# Design review: a minibinder against a PTS EIIA type-2 domain

The starting design was a 67-residue helical minibinder, set against a PTS EIIA type-2 domain-containing protein from the Bacteroidota/Chlorobiota group. Nothing was tested at the bench; all structures and effects on binding are a model's predictions.

Target sequence: MKISDILDASAVCLDLDVKDKTEALVRLIDVLATGGKVRDVQELKRVILEREKLMSTGIGNGVALPHGKTSVVDTSLAALATLRTPIDFDSLDDKPVSIILLLVGTEGNVGMHLRLLSRISRMVGSESFRSSLLGAKSVNDVLELFASYEEERA

Starting binder: MSEEEEREIVIDLAENPSVLYNVMFDLEGIGESGKEIVKKLKKMSRKELIKVAEEYLEKYKEYLKSQ

A model of the two together, with the target as the first chain:
């Protein structure tokens, strides 16, 4: 399974205007839930925010990977935001965040969750990939970027 | 998981210590200071990071078997 398989156009937010980490996560979860695949949006918010509180998912270089597993989804889901203004995310490298990629996994498929996290790690570890995301002007540009990057392995 | 997928996971995690630490945290719980642990991981050689990632992949596989 690829990130491009689970990242719907409706779950991509470009130039998102938020003030802090909590607002960013709530907005992105609400956007993810519009796809009708989240049975309990409030429970999802609680799971993601609780995980973030324990240890920051700001992984450095302006990227955060908030993630969690929950029974309120039946399959892995992803959402992406690029931010109008970088925000404080208490990132592990102390830099502000401008790209947020949310990953939600099911309780029953923990192996899939690890595979998706490792795949995201490679993509966002690339400066050119991060720059392309920040320069994207449409949702379709973002979706094509993920698809193109993942197709190199086929 | 195929051997090729496992190798990809190990390499991907070894090349991004902050994500590797998030995976370690998800499996074993709370470290006292994530920033300090990530700083230590970033000082390690590529060979050392690969060994850490291999250890955590094996722990992950053991966790899956116990489900």
């Amino acid at each position: 399974m690829k990130i491009s398989d689970i990242l719907d156009a409706s779950a991509v937010c470009l130039d998102l205007d938020v003030k802090d980490k909590t607002e960013a996560l709530v907005r992105l979860i609400d956007v993810l839930a519009t796809g009708g695949k989240v049975r309990d949006v409030q429970e999802l918010k609680r799971v993601i925010l609780e995980r973030e509180k324990l240890m920051s998912t700001g992984i450095g270089n302006g990227v955060a990977l908030p993630h969690g597993k929950t029974s309120v989804v039946d399959t892995s889901l992803a959402a992406l935001a690029t931010l109008r203004t970088p925000i404080d995310f208490d990132s592990l490298d102390d830099k502000p965040v401008s790209i947020i990629l949310l990953l939600v996994g099911t309780e029953g498929n923990v192996g899939m969750h690890l595979r998706l996290l490792s795949r995201i790690s490679r993509m966002v570890g690339s400066e050119s990939f991060r720059s392309s995301l920040l320069g994207a002007k449409s949702v379709n540009d973002v979706l094509e970027l993920f698809a193109s990057y993942e197709e190199e392995r086929a | 998981m195929s051997e090729e997928e496992e190798r990809e996971i190990v390499i991907d995690l070894a090349e991004n210590p902050s994500v590797l630490y998030n995976v370690m945290f998800d499996l074993e719980g709370i470290g006292e200071s994530g920033k300090e642990i990530v700083k230590k991981l970033k000082k390690m050689s590529r060979k050392e990071l690969i060994k850490v990632a291999e250890e955590y992949l094996e722990k992950y596989k053991e966790y899956l078997k116990s489900q």

Binder helix 1 lay along the target helix bearing L114, R115, S118 and R122. Helix 2 crossed target R51, M55, I59 and H67. Helix 3 reached the target's acidic loop at D90 to D94, and helix 4 rested on target V110 and L114.

## 1. I9N/Y21S/F25V

Binder I9 lay against target L114, R115 and S118, Y21 against target M55, and F25 across target R51, L54 and M55. The mutant was predicted to bind much more weakly than the start. N9 lost L114, S21 only grazed the target, and V25 kept just M55, suggesting that too much hydrophobic cover had gone.

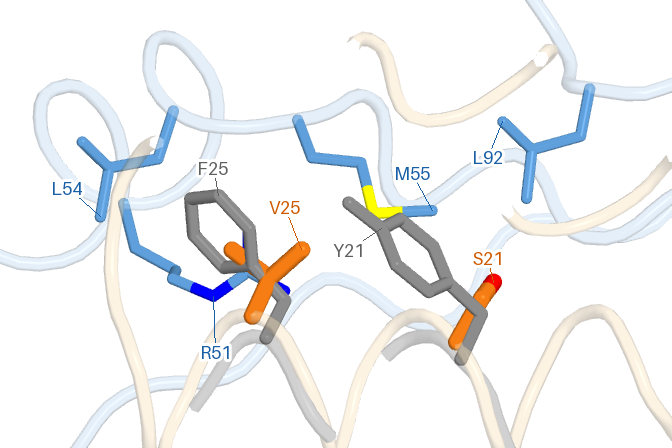
F25V and Y21S, with old side chains in gray, new ones in orange, and target R51, L54, M55 and L92 in blue. Here and below, any dashes link polar atoms that lie close in one sampled model; the text goes by what most predictions agree on, which may be fewer bonds.

## 2. I9T/D12N/L64Y

Binder I9 contacted target L114, R115 and S118, D12 formed a salt bridge with target R122, and L64 touched target V110. This combination ranked better and became the running best. N12 gave up the bridge but hydrogen-bonded to the S118 backbone, T9 lost R115, and Y64 stayed on V110. Binder E5 now leaned on R115 and binder E8 paired with target R119, so the gain may have been spread along helix 1.

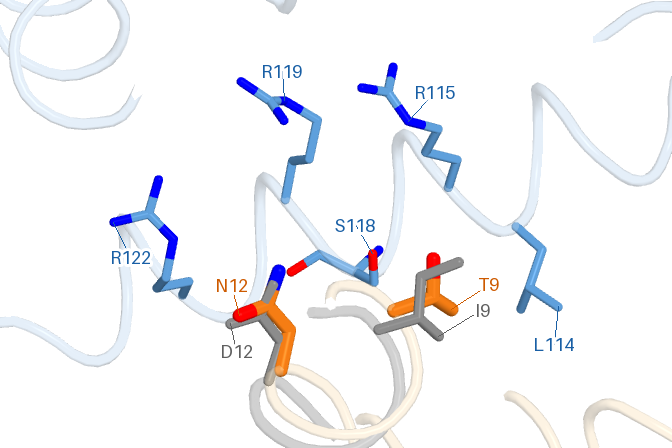
D12N and I9T beside target L114, R115, S118, R119 and R122.

## 3. Y21R/N22I/F25H/Y60L

Binder Y21, N22 and F25 surrounded target M55, with N22 hydrogen-bonded to target R51; binder Y60 covered target V110 and L114. The substitutions were predicted to be strongly deleterious. Neither I22 nor H25 engaged R51, and L60 fell short of L114. Isoleucine's side chain cannot hydrogen-bond, which plausibly contributed.

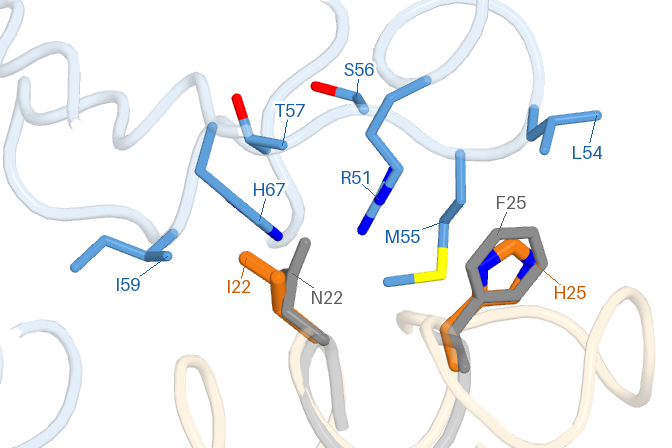
N22I and F25H with target R51, L54, M55, T57, I59 and H67.

## 4. M1Y/E8Y/K35V

Binder M1 touched target R115, E8 paired with target R115 and R119, and K35 with target D90 and D94. The mutant ranked far worse. None of the new side chains made more than a glancing contact, and the loss of charge pairing at separate sites was the likely cost.

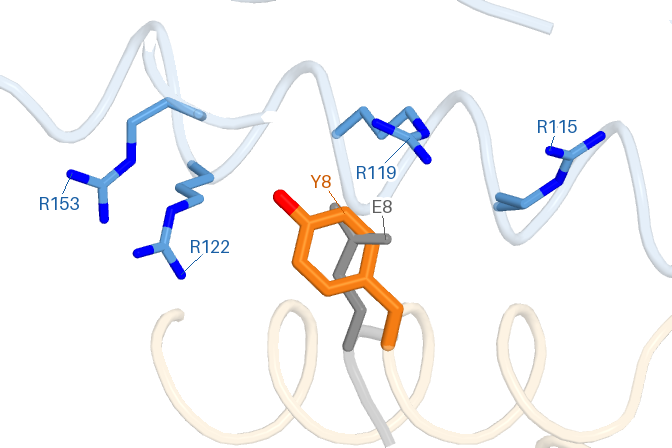
E8Y near target R115, R119, R122 and R153.

## 5. N12E/F25A

Binder N12 bonded to the backbone of target S118, while F25 spanned target R51, L54 and M55. The pair was predicted to weaken binding. E12 formed salt bridges with target R119, R122 and R153, but A25 retained only M55. The added bridges apparently did not repay the loss of the ring, the backbone bond, or both.

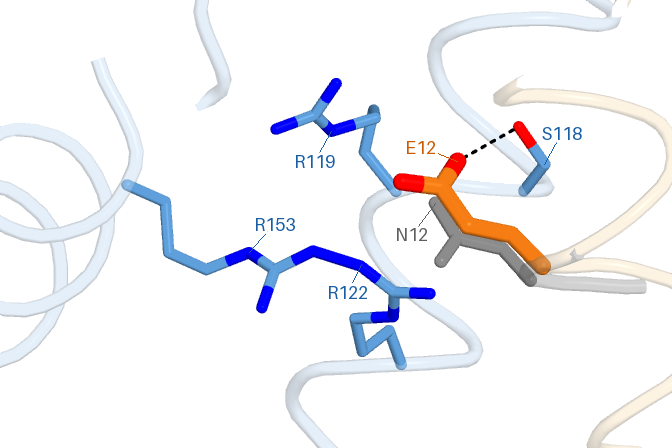
N12E among target S118, R119, R122 and R153.

## 6. T9I/Y60V

Binder T9 sat on target L114 and S118, and Y60 on target V110 and L114. Predicted to bind more tightly, this mutant replaced mutant 2 as the running best. The restored I9 regained target R115, V60 kept both of the tyrosine's partners, and binder N22 added a hydrogen bond to the backbone of target S56. Fuller nonpolar packing at position 9 may have helped, though neither substitution was tested alone.

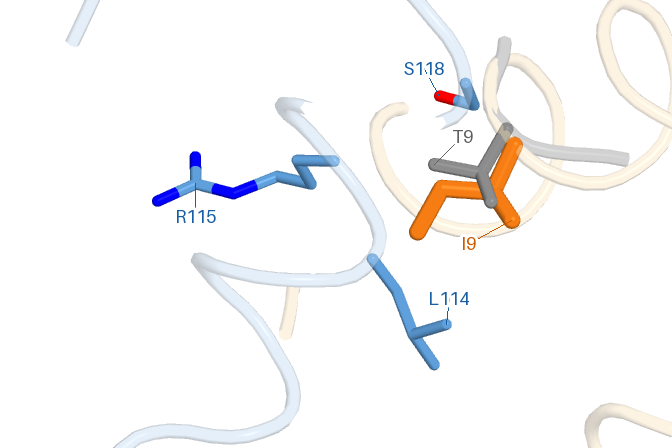
T9I against target L114, R115 and S118.

## 7. V23A/L27N

Binder V23 met target L114, whereas L27 had no lasting contact with the target. Binding was predicted to weaken sharply. A23 scarcely reached L114, and N27 stayed off the interface. Besides that thinner packing, a polar residue at 27 might have unsettled the binder's own fold.

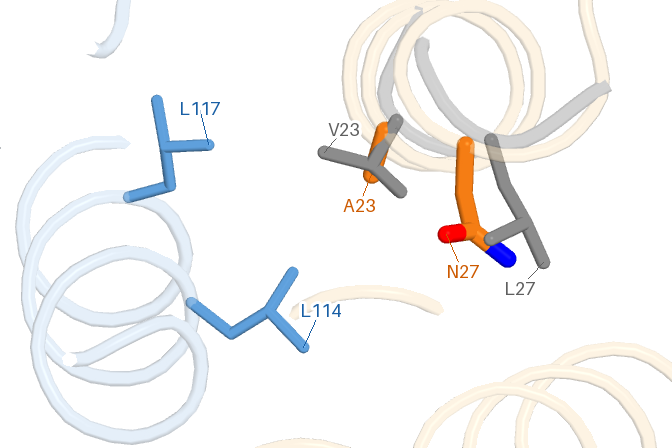
V23A and L27N with target L114 and L117.

## 8. N22E/D26W/K35N/L57I

Binder N22 and D26 both engaged target R51 and H67, K35 held the target's acidic loop, and L57 brushed target L114. The result ranked far worse, and the binder shifted on the target. E22 took up polar bonds to R51 and H67, W26 lay against target K69 and H113, I57 met L114, and N35 lost the salt bridges. A bulky ring in a polar cluster may have forced the shift.

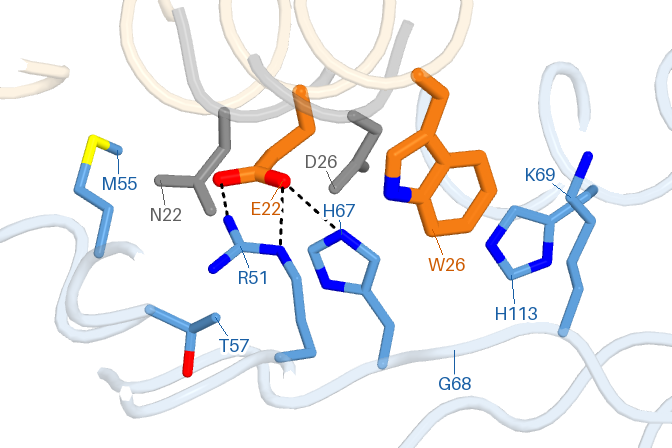
N22E and D26W amid target R51, M55, H67, K69 and H113.

## 9. E5I/L27N

Binder E5 made a salt bridge with target R115; L27 had no steady partner on the target. This mutant was predicted to bind far more weakly. I5 still touched R115, without the charge pair, and N27 gained nothing. The substitution shared with mutant 7 cast suspicion on L27N, although interface contacts could not explain such an effect.

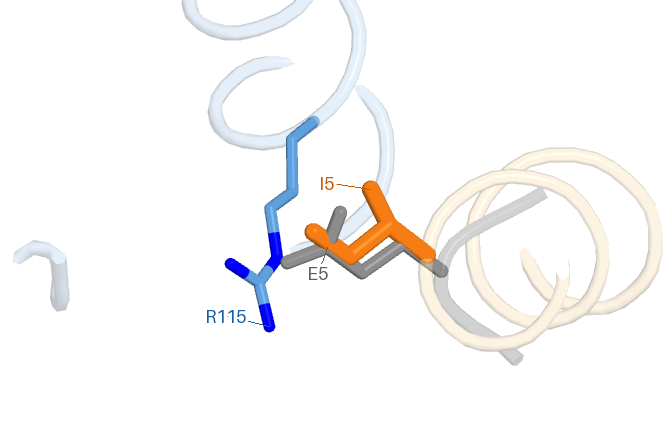
E5I beside target R115.

## 10. N12E/K35E/Y64L

Binder N12 contacted target S118 and R122, K35 bridged to target D90 and D94, and Y64 rested on target V110. Together the substitutions were predicted to be highly deleterious. E12 paired with target R153, but E35 lost contact and L64 only skimmed V110. Repulsion between E35 and the acidic loop was a likely contributor.

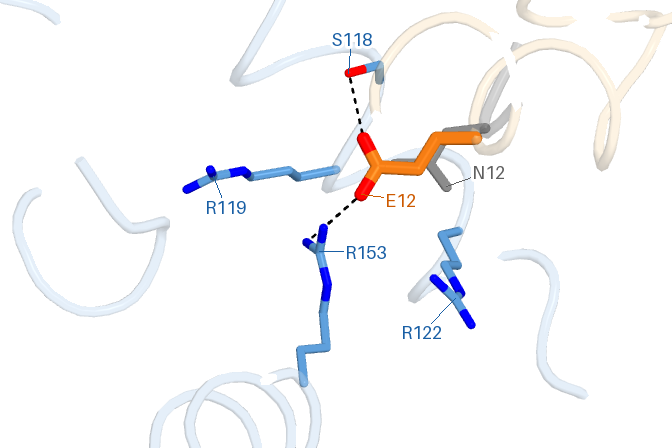
N12E with target S118, R119, R122 and R153.

## 11. V19T/Y21F/G34I/K35N

Binder V19 touched target I59 and S121, Y21 lay on target M55, G34 grazed target M55 and L92, and K35 paired with the target's acidic loop. The mutant ranked much worse. T19 hydrogen-bonded to S121 but lost I59, F21 kept M55, I34 added little, and N35 let go of the target. Loss of the lysine again looked costly, though it was not isolated.

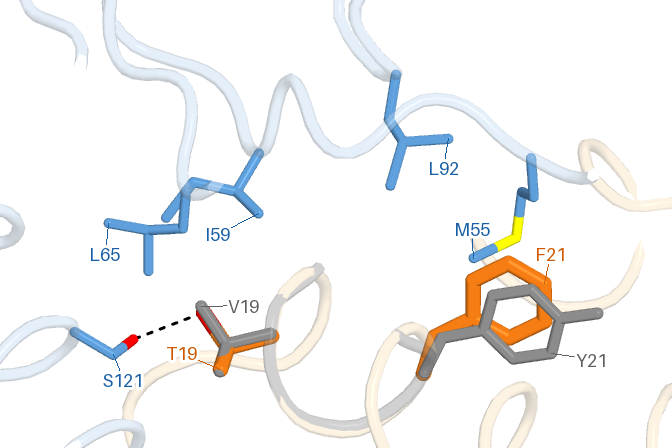
V19T and Y21F near target M55, I59, L65, L92 and S121.

## 12. N12W/G34V

Binder N12 sat against target S118 and R122, and G34 lay just within reach of target M55 and L92. The pair was predicted to weaken binding greatly. The mutant could not be placed reliably on the target, so crowding by the larger side chains remained only a guess.

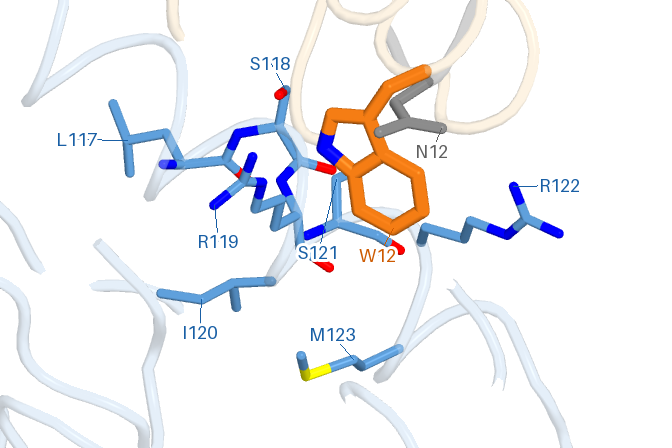
N12W, overlaid on the earlier design's pose, with target L117 through M123.

## 13. E5I/V52I/Y56F/Y64L

Binder E5 paired with target R115, Y56 touched target L114, Y64 touched target V110, and V52 was off the interface. The set was predicted to strengthen binding and succeeded mutant 6 as the running best. I5, F56 and L64 kept those neighbours, minus the salt bridge, and I52 stayed clear of the target, so the contacts did not explain the gain. Tolerance of E5I here pointed further toward L27N as the liability in mutant 9.

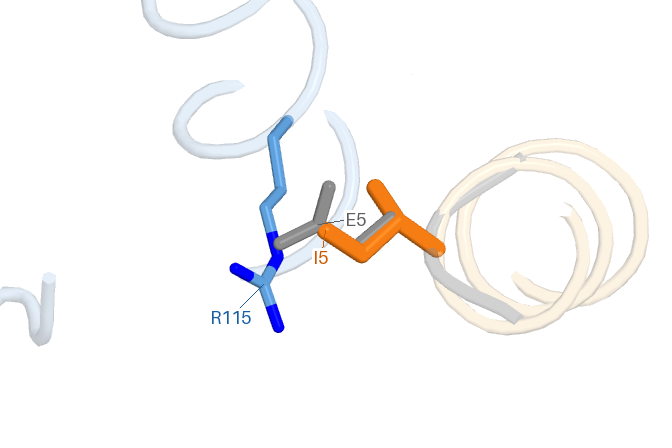
E5I next to target R115.

## 14. E28I/G34A/R46F/Y63K

Of these binder residues, only G34 approached the target, lightly, at M55 and L92. The mutant ranked far worse. A34 settled against M55 and the others remained out of contact, leaving no clear cause at the interface. An effect on the binder's fold was possible.

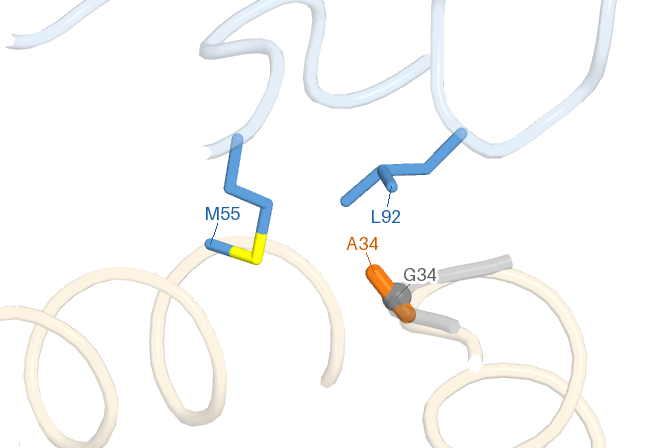
G34A with target M55 and L92.

## 15. E8K/N12E/V60R

Binder E8 bridged to target R115 and R119, N12 bonded to target S118, and V60 touched target L114. Much weaker binding was predicted. E12 paired with target R122, but K8 and R60 held no steady contact, and binder F56 lost L114. Positive charges probably suited neither the arginines nor the nonpolar patch.

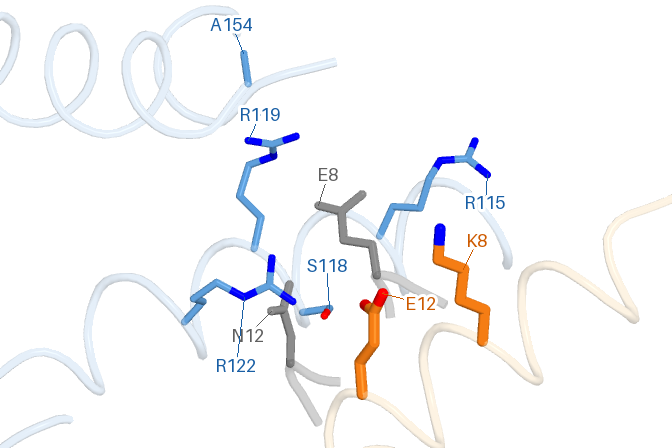
N12E and E8K near target R115, S118, R119, R122 and A154.

## 16. E8K/N12D/S18L

Binder E8 paired with target R115 and R119, while N12 and S18 hydrogen-bonded to the backbones of target S118 and I59, respectively. The combination was predicted to be deleterious. D12 recovered its original bridge to target R122, but K8 merely brushed target A154, and L18 touched target I59 and L92 without the hydrogen bond. Binder K35 also lost target D90. These polar losses seemingly outweighed the gains.

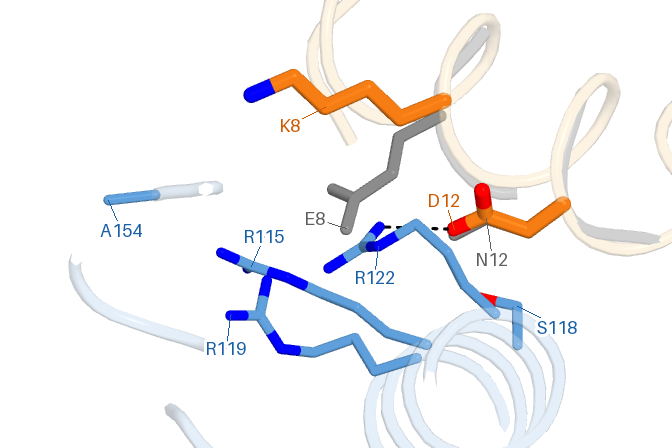
N12D and E8K with target R115, S118, R119, R122 and A154.

## The best design and what the target favored

Mutant 13 was the overall best and ranked far better than the start. It carried E5I/D12N/V52I/Y56F/Y60V, positions 9 and 64 having returned to their original residues.

Final binder: MSEEIEREIVINLAENPSVLYNVMFDLEGIGESGKEIVKKLKKMSRKELIKIAEEFLEKVKEYLKSQ

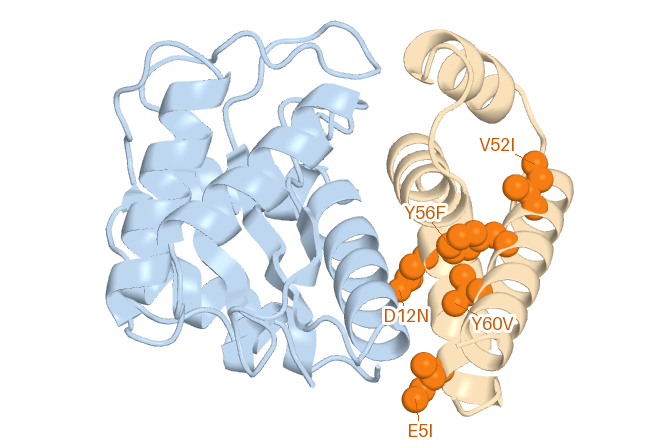
The final complex, with the target in pale blue, the binder in pale orange, and side chains that differ from the start as orange spheres.

Every mutant combined substitutions, so the preferences at single positions are inferences. The predictions favored nonpolar cover on two patches: binder I9, V23, F56 and V60 around target L114, with binder L64 on nearby target V110, and aromatic rings at binder 21 and 25 over target M55.

Around these patches, they favored matched charges, with binder E8 facing target R115 and R119, and binder K35 facing target D90 and D94. They also favored compact polar side chains: binder N22 and D26 at target R51 and H67, and binder N12 and S18 bonding to the target backbone. Extra salt bridges were no guarantee, since every mutant that put an acid back at position 12 ranked worse.

The predictions argued against reversing or removing the charges at binder 8 and 35, shrinking 23 or 25, and placing tryptophan at 12 or 26. They also favored leaving binder L27 and G34 alone: both had little or no contact with the target, yet every mutant that replaced either ranked far worse.